Interviewer: The target is a Paenibacillus transglycosylase, possibly just one domain: MKVKCNSCKRDFRVENIRTEDMENGVERTLFSCPFCRREYTGFYTDDSIRSLQKKIQKAVAKLGNDNYDQKVLKKRIAKLQQKIKGEIDALKARMEPADSERRNSE

The starting binder is a 118-residue nanobody: QVQLVESGGGLVRPGGSLRLSCAASGSTISLYDLGWYRQAPGKQRELVARITNLLDTDYADSVKGRFTISRDNAKNAVYLQMNSLKPEDTAVYYCNAEDVIFPGLEYWGQGTQVTVSS

Structure prediction before any mutation:
């Protein structure tokens, strides 16, 4: 992934993603600009989100296997993906309420 | 973190075929949408083919019926079969992986040159 640093304006590749443990089983994924060392948050996860990732991976592993109804399986995967996206958004809002309240940058 | 390495490019005559491969490492691709993009000199990078983790495919109009994208999650790889190649297909071809859970989190390969010439 190639990004422009907001601080020093240099382009860099995201190569060393780190995970930081926070309270209540929350993990923060972050990376740093290699030039100015400014940190960026990628995303947050918790135990529920990590459990959903494993469920999705197990379901995806069954795609193309005729022992499973492929239409039902795809519908289940899509539902799980919608649920995990909602949980990720809710967790981010809980972890970053000031950013969410200040403005929209869109 | 995912690293992507393309291979299979080369020089081929019009009407010929090539098969591009993209090997992924660092993570399983099962939670990624995968794609092939290309960039010809002086042009913007454009989508060629995309395959979701649900196996749905999408193709640029210019390659429909000639190119086929496929993925093999067990081998952690994505492929592009290119048939009936034209000089207009000449470009650097890039593999892309986009996380289906965290949109915008994506990875690119270094690219492989495809040249279609007499």
């Amino acid at each position: 992934m190639k990004v422009k640093c907001n601080s020093c304006k240099r382009d860099f590749r995201v190569e060393n993603i780190r995970t930081e443990d926070m309270e209540n089983g929350v993990e923060r994924t972050l990376f740093s600009c290699p030039f100015c060392r400014r940190e960026y948050t990628g995303f947050y996860t918790d135990d529920s989100i990590r459990s959903l990732q494993k469920k999705i991976q197990k379901a995806v592993a069954k795609l193309g296997n005729d022992n499973y109804d492929q239409k039902v399986l795809k519908k289940r995967i899509a539902k799980l993906q919608q649920k995990i996206k909602g949980e990720i958004d809710a967790l981010k809002a809980r972890m970053e309420p000031a950013d969410s309240e200040r403005r929209n940058s869109e | 973190q995912v690293q992507l390495v393309e291979s299979g490019g080369g020089l081929v005559r019009p009407g010929g075929s090539l098969r591009l491969s993209c090997a992924a490492s660092g993570s399983t691709i099962s939670l990624y949408d995968l794609g092939w993009y290309r960039q010809a000199p002086g042009k913007q990078r454009e989508l060629v083919a995309r395959i979701t983790n649900l196996l749905d495919t999408d193709y640029a109009d210019s390659v429909k019926g000639r190119f086929t994208i496929s993925r093999d999650n067990a081998k952690n790889a994505v492929y592009l079969q290119m048939n009936s190649l034209k000089p207009e297909d000449t470009a650097v071809y890039y593999c892309n992986a986009e996380d289906v859970i965290f949109p915008g989190l994506e990875y690119w390969g270094q690219g492989t040159q495809v040249t279609v010439s007499s």

Where do they meet?

Designer: Mostly along target helices. Numbering each chain sequentially, binder Ser30 and Leu31 in CDR1 cover target Ile56, Gln57 and Val60. CDR2 meets target Leu63, Lys74, Ile77 and Gln81, while CDR3 reaches Met1, Phe43, Ile84, Lys85 and Ile88. Every structure and binding outcome here is predicted, not measured.

Interviewer: What does Val100Tyr do in CDR3?

Designer: It scores far below the start. Binder Val100 has a backbone hydrogen bond to target Lys85, whereas the variant cannot be placed reliably. The ring may be too bulky.

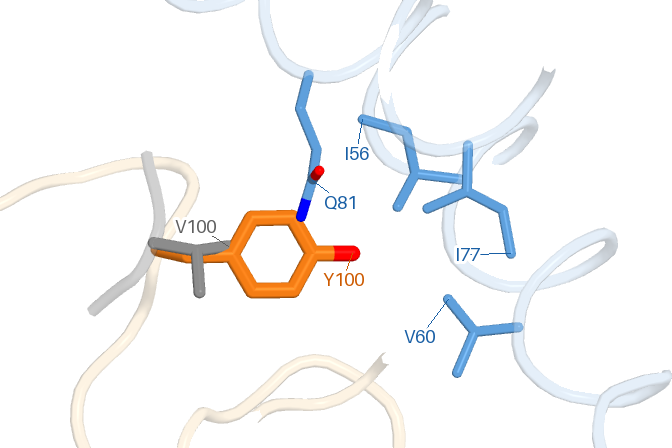
Val100Tyr, with the old side chain gray, the new one orange, and target Ile56, Val60, Ile77 and Gln81 blue. These views use one predicted model apiece and draw its polar contacts as dashes; the text counts only contacts that most of the models share.

Interviewer: And Ser30Met in CDR1?

Designer: It is predicted to improve binding and becomes the running best. Serine touches only target Val60, while methionine also reaches Gln57 and Ala61, probably burying more of the helix surface.

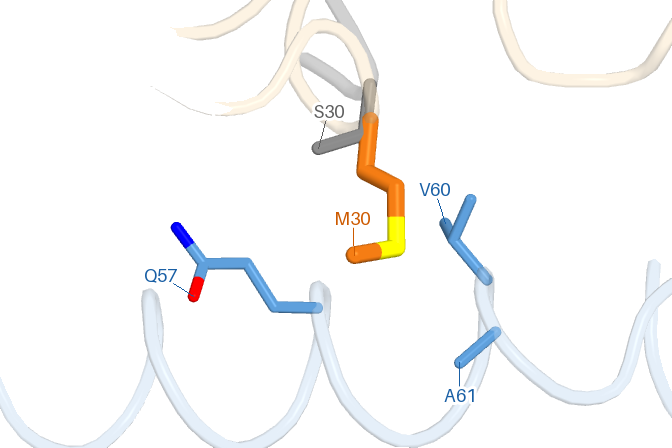
Ser30Met beside target Gln57, Val60 and Ala61.

Interviewer: With Met30 kept, what about Ile101Met?

Designer: It underperforms in silico. Either side chain rests against target Ile84, but binder Val100 loses its backbone bond to target Lys85. Branched isoleucine may hold the loop more steadily.

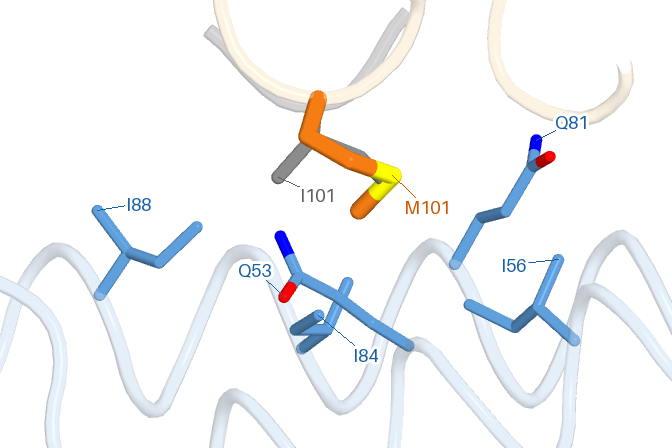
Ile101Met with target Ile56, Ile84 and Ile88.

Interviewer: How does Val100Thr fare?

Designer: It scores below the running best. Threonine only grazes target Gln81, the bond to target Lys85 disappears, and binder Asn53 loses its hydrogen bond to Gln81. Since threonine is valine's size, its polarity may be responsible.

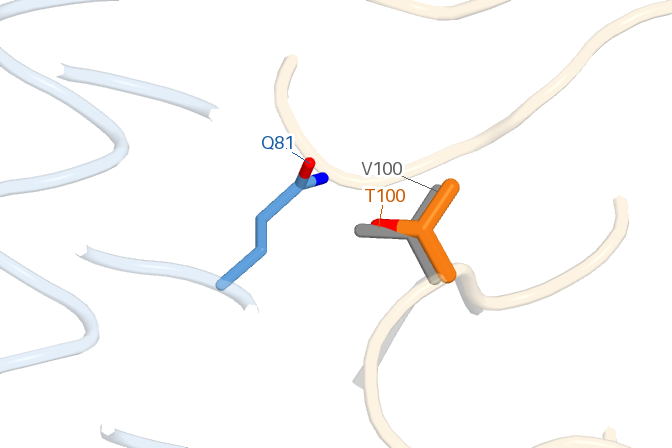
Val100Thr beside target Gln81.

Interviewer: What about Met30Ser, Ile101Leu and Pro103Asp together?

Designer: They are predicted to impair binding. Serine gives up target Gln57 and Ala61, leucine touches Gln81 as well as Ile84, and binder position 103 makes no lasting contact either way. Losing methionine plausibly contributes.

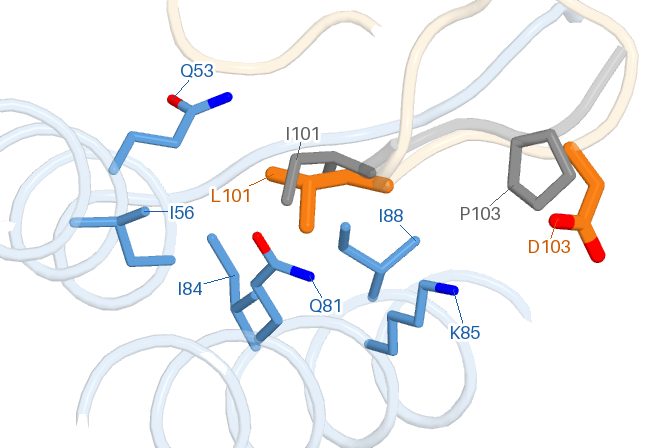
Ile101Leu and Pro103Asp with target Gln81, Ile84 and Lys85.

Interviewer: And Ile101Tyr?

Designer: It scores far below the running best. Tyrosine keeps target Ile84 and adds Ile56 and Gln81, and binder Leu105 gains target Ile17. However, the backbone bond to target Lys85 goes, suggesting that the ring displaces the loop.

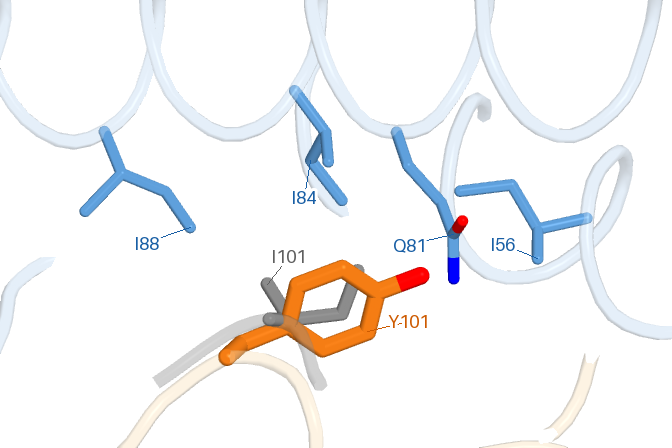
Ile101Tyr among target Ile56, Gln81, Ile84 and Ile88.

Interviewer: What happens with Phe102Tyr?

Designer: It underperforms in silico. Both rings lie against target Phe43 and Ile88, so the contacts don't explain the drop.

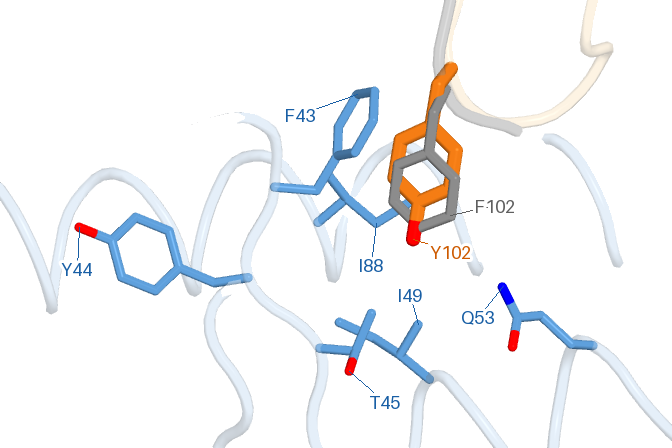
Phe102Tyr with target Phe43, Thr45, Gln53 and Ile88.

Interviewer: Suppose a round combines Met30Ser, Phe102Tyr and Leu105Ile?

Designer: That is predicted to impair binding greatly. Serine again touches only target Val60, and tyrosine keeps Phe43 and Ile88. Binder residue 105 goes from skimming target Met1, Ile17 and Phe43 to resting on Met1. The first two changes are each unfavorable alone, and the third's share is unknown.

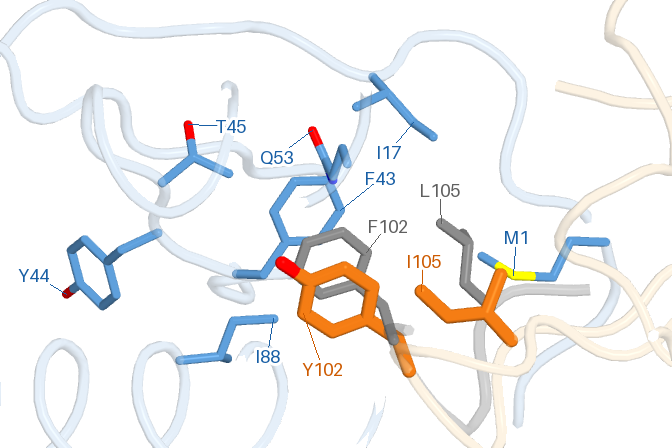
Phe102Tyr and Leu105Ile with target Met1, Ile17, Phe43 and Ile88.

Interviewer: What about Gly104Lys?

Designer: It scores about level with the running best and isn't kept. Both residues merely brush target Met1. Binder Gln1 gains a hydrogen bond to target Ile17's backbone, and binder Trp108 meets target Arg13, without evident benefit.

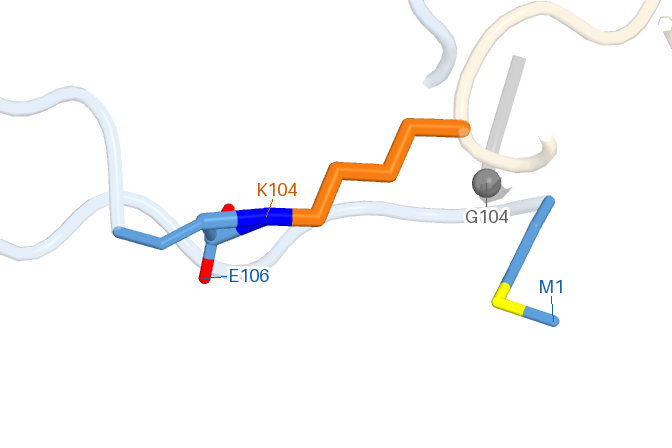
Gly104Lys with the target's Met1 and Glu106.

Interviewer: And Leu54Phe in CDR2?

Designer: It underperforms badly in silico. Leucine sits against target Ile77 and makes a backbone hydrogen bond to Lys74. With phenylalanine no dependable arrangement emerges, perhaps because this version of the interface cannot accommodate the ring.

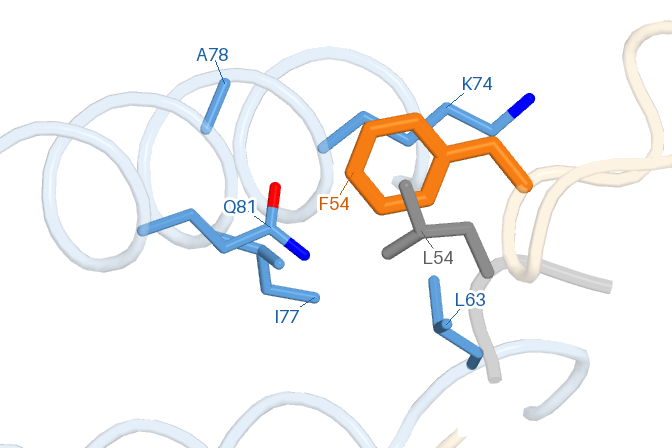
Leu54Phe near target Leu63, Lys74 and Ile77.

Interviewer: What does Phe102Gly do?

Designer: It scores far below the running best. Glycine abandons target Phe43 and Ile88, presumably leaving that hydrophobic patch uncovered. A new contact between binder Ile101 and target Gln53 doesn't compensate.

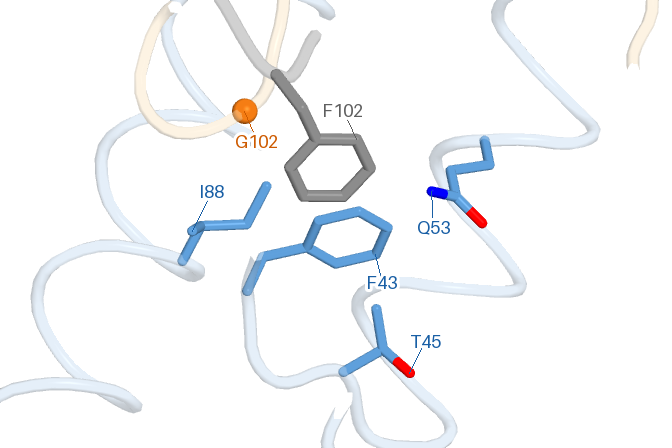
Phe102Gly with target Phe43, Thr45, Gln53 and Ile88.

Interviewer: How about Met30Ile, Val100Asp and Ile101Gln?

Designer: Together they are predicted to impair binding severely. The old residues engage target Gln57, Val60, Ala61, Ile84 and Lys85, while the variant has no trustworthy placement. Burying charged or polar groups may be costly, though no single change can be blamed.

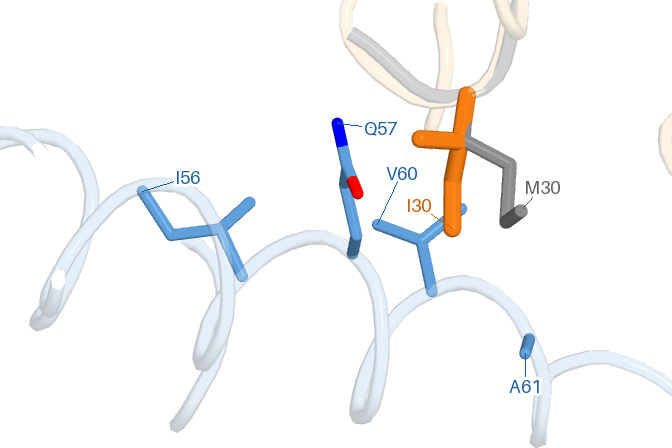
Met30Ile, overlaid on the earlier design's pose, with target Gln57, Val60 and Ala61.

Interviewer: And Leu54Glu, Phe102Asn and Gly104Ile?

Designer: This round scores far below the running best, and its binding geometry is uncertain. Polar side chains replace the hydrophobic ones that cover target Ile77, Phe43 and Ile88, a plausible cause, though added bulk near Met1 could also matter.

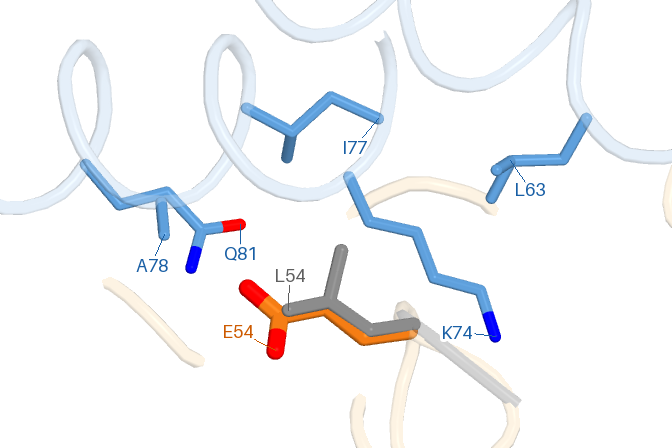
Leu54Glu, superimposed on the earlier design's pose, with target Leu63, Lys74 and Ile77.

Interviewer: What about Asn53Phe, Val100Ala and Phe102Tyr?

Designer: The combination outperforms the running best in silico and replaces it. Binder Phe53 trades a hydrogen bond to target Gln81 for packing against Val60, Ile77 and Gln81. Binder Ala100 loses the bond to target Lys85 and just grazes Gln81. Binder Tyr102 keeps target Phe43 and Ile88 and adds Thr45, Ile49 and Gln53.

Elsewhere, binder Leu31 gains target Val60, binder Ile101 gains target Ile56, and binder Gln1 bonds to target Ile17's backbone. Binder Leu54 and Leu55 release target Lys74 and Leu63, respectively. Since Phe102Tyr alone underperforms, the changes may reseat the binder together, and none earns the credit individually.

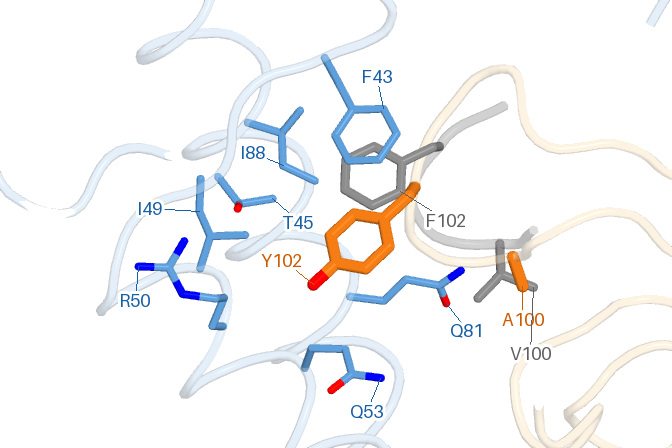
Phe102Tyr and Val100Ala with target Phe43, Thr45, Ile49, Gln53, Gln81 and Ile88.

Interviewer: With those three carried forward, how does Ile101Tyr fare?

Designer: It scores far below the new running best. Isoleucine bridges target Ile56 and Ile84, whereas the tyrosine variant finds no convincing fit. The ring seems too large in both backgrounds.

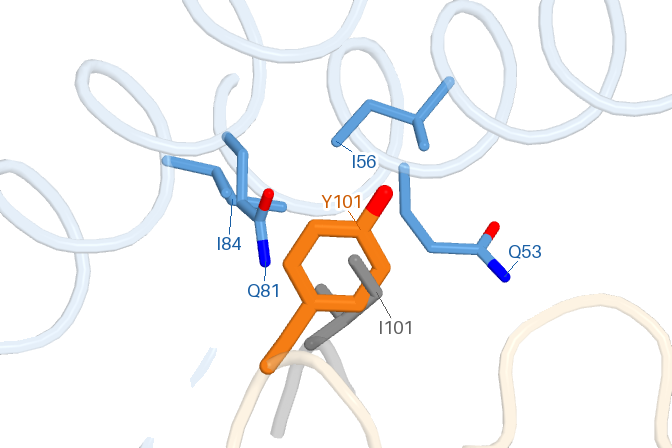
Ile101Tyr, overlaid on the earlier design's pose, with target Ile56, Gln81 and Ile84.

Interviewer: And Phe53His, Ala100Thr and Ile101Met?

Designer: They underperform heavily in silico. Histidine hydrogen-bonds to target Gln81 but gives up Val60 and Ile77. Threonine, like alanine, hardly reaches Gln81, and methionine adds target Gln53. Binder Leu55 regains target Leu63, but binder Leu31 and Tyr102 lose target Gln53, and binder Pro103 loses target Phe43. The lost packing may outweigh the restored bond.

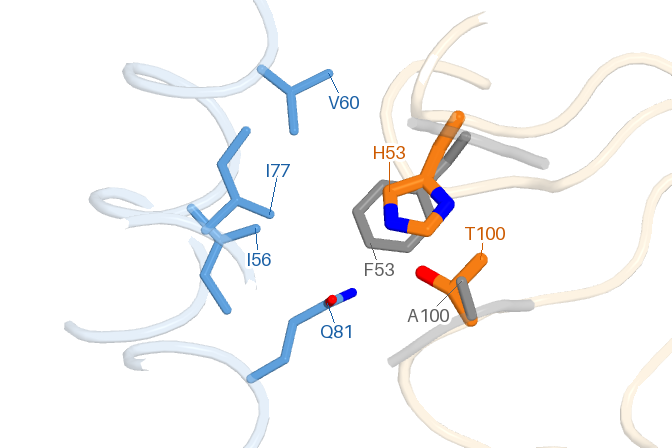
Phe53His and Ala100Thr with target Val60, Ile77 and Gln81.

Interviewer: What does Leu54Phe do in this background?

Designer: It scores about the same as the running best, so leucine stays. Phenylalanine exchanges packing against target Ile77 for a backbone bond to Lys74. The binder also gains contact with target Leu63 and hydrogen bonds to Lys85 and Gln53, while CDR1 loses target Ala61 and Gln53. These shifts may cancel, and the contrast with the earlier round suggests that tolerance depends on the surrounding residues.

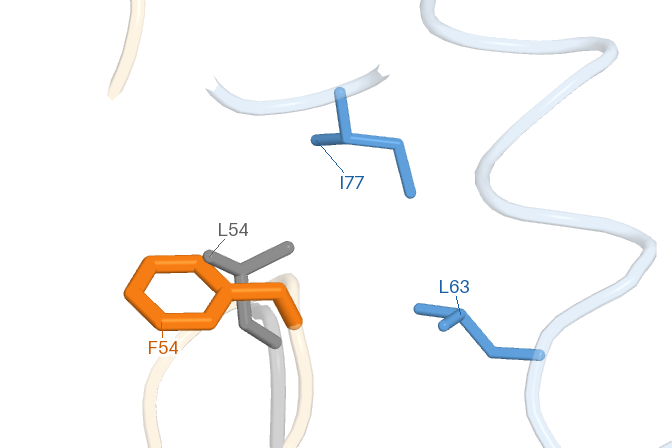
Leu54Phe beside target Leu63 and Ile77.

Interviewer: Which design is best overall?

Designer: The one carrying Ser30Met, Asn53Phe, Val100Ala and Phe102Tyr, which scores far above the start and has a confidently predicted interface: QVQLVESGGGLVRPGGSLRLSCAASGSTIMLYDLGWYRQAPGKQRELVARITFLLDTDYADSVKGRFTISRDNAKNAVYLQMNSLKPEDTAVYYCNAEDAIYPGLEYWGQGTQVTVSS

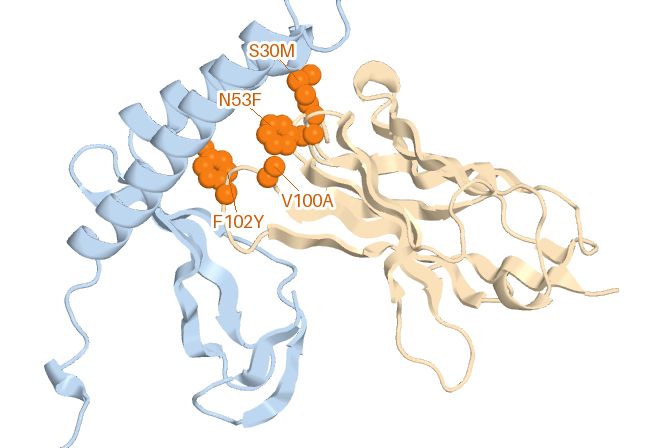
The whole final complex, with the target pale blue, the binder pale orange, and side chains that differ from the start as orange spheres.

Interviewer: What does this target want from a binder?

Designer: The predictions favor broad, closely fitted hydrophobic coverage of its helices. In CDR1, that means a long methionine at 30 and leucine at 31, around target Gln57 and Val60. In CDR2, phenylalanine at 53 and leucine at 54 cover target Ile77. In CDR3, they favor isoleucine at 101 between target Ile56 and Ile84, and an aromatic ring at 102 against target Phe43 and Ile88, with binder Pro103 and Leu105 also covering Phe43. Binder Phe53, Ala100 and Tyr102 are supported only as a set.

They disfavor bulky or polar residues at binder position 100, tyrosine or methionine at 101, and removing the ring at 102. Extra contacts alone don't guarantee better predicted binding.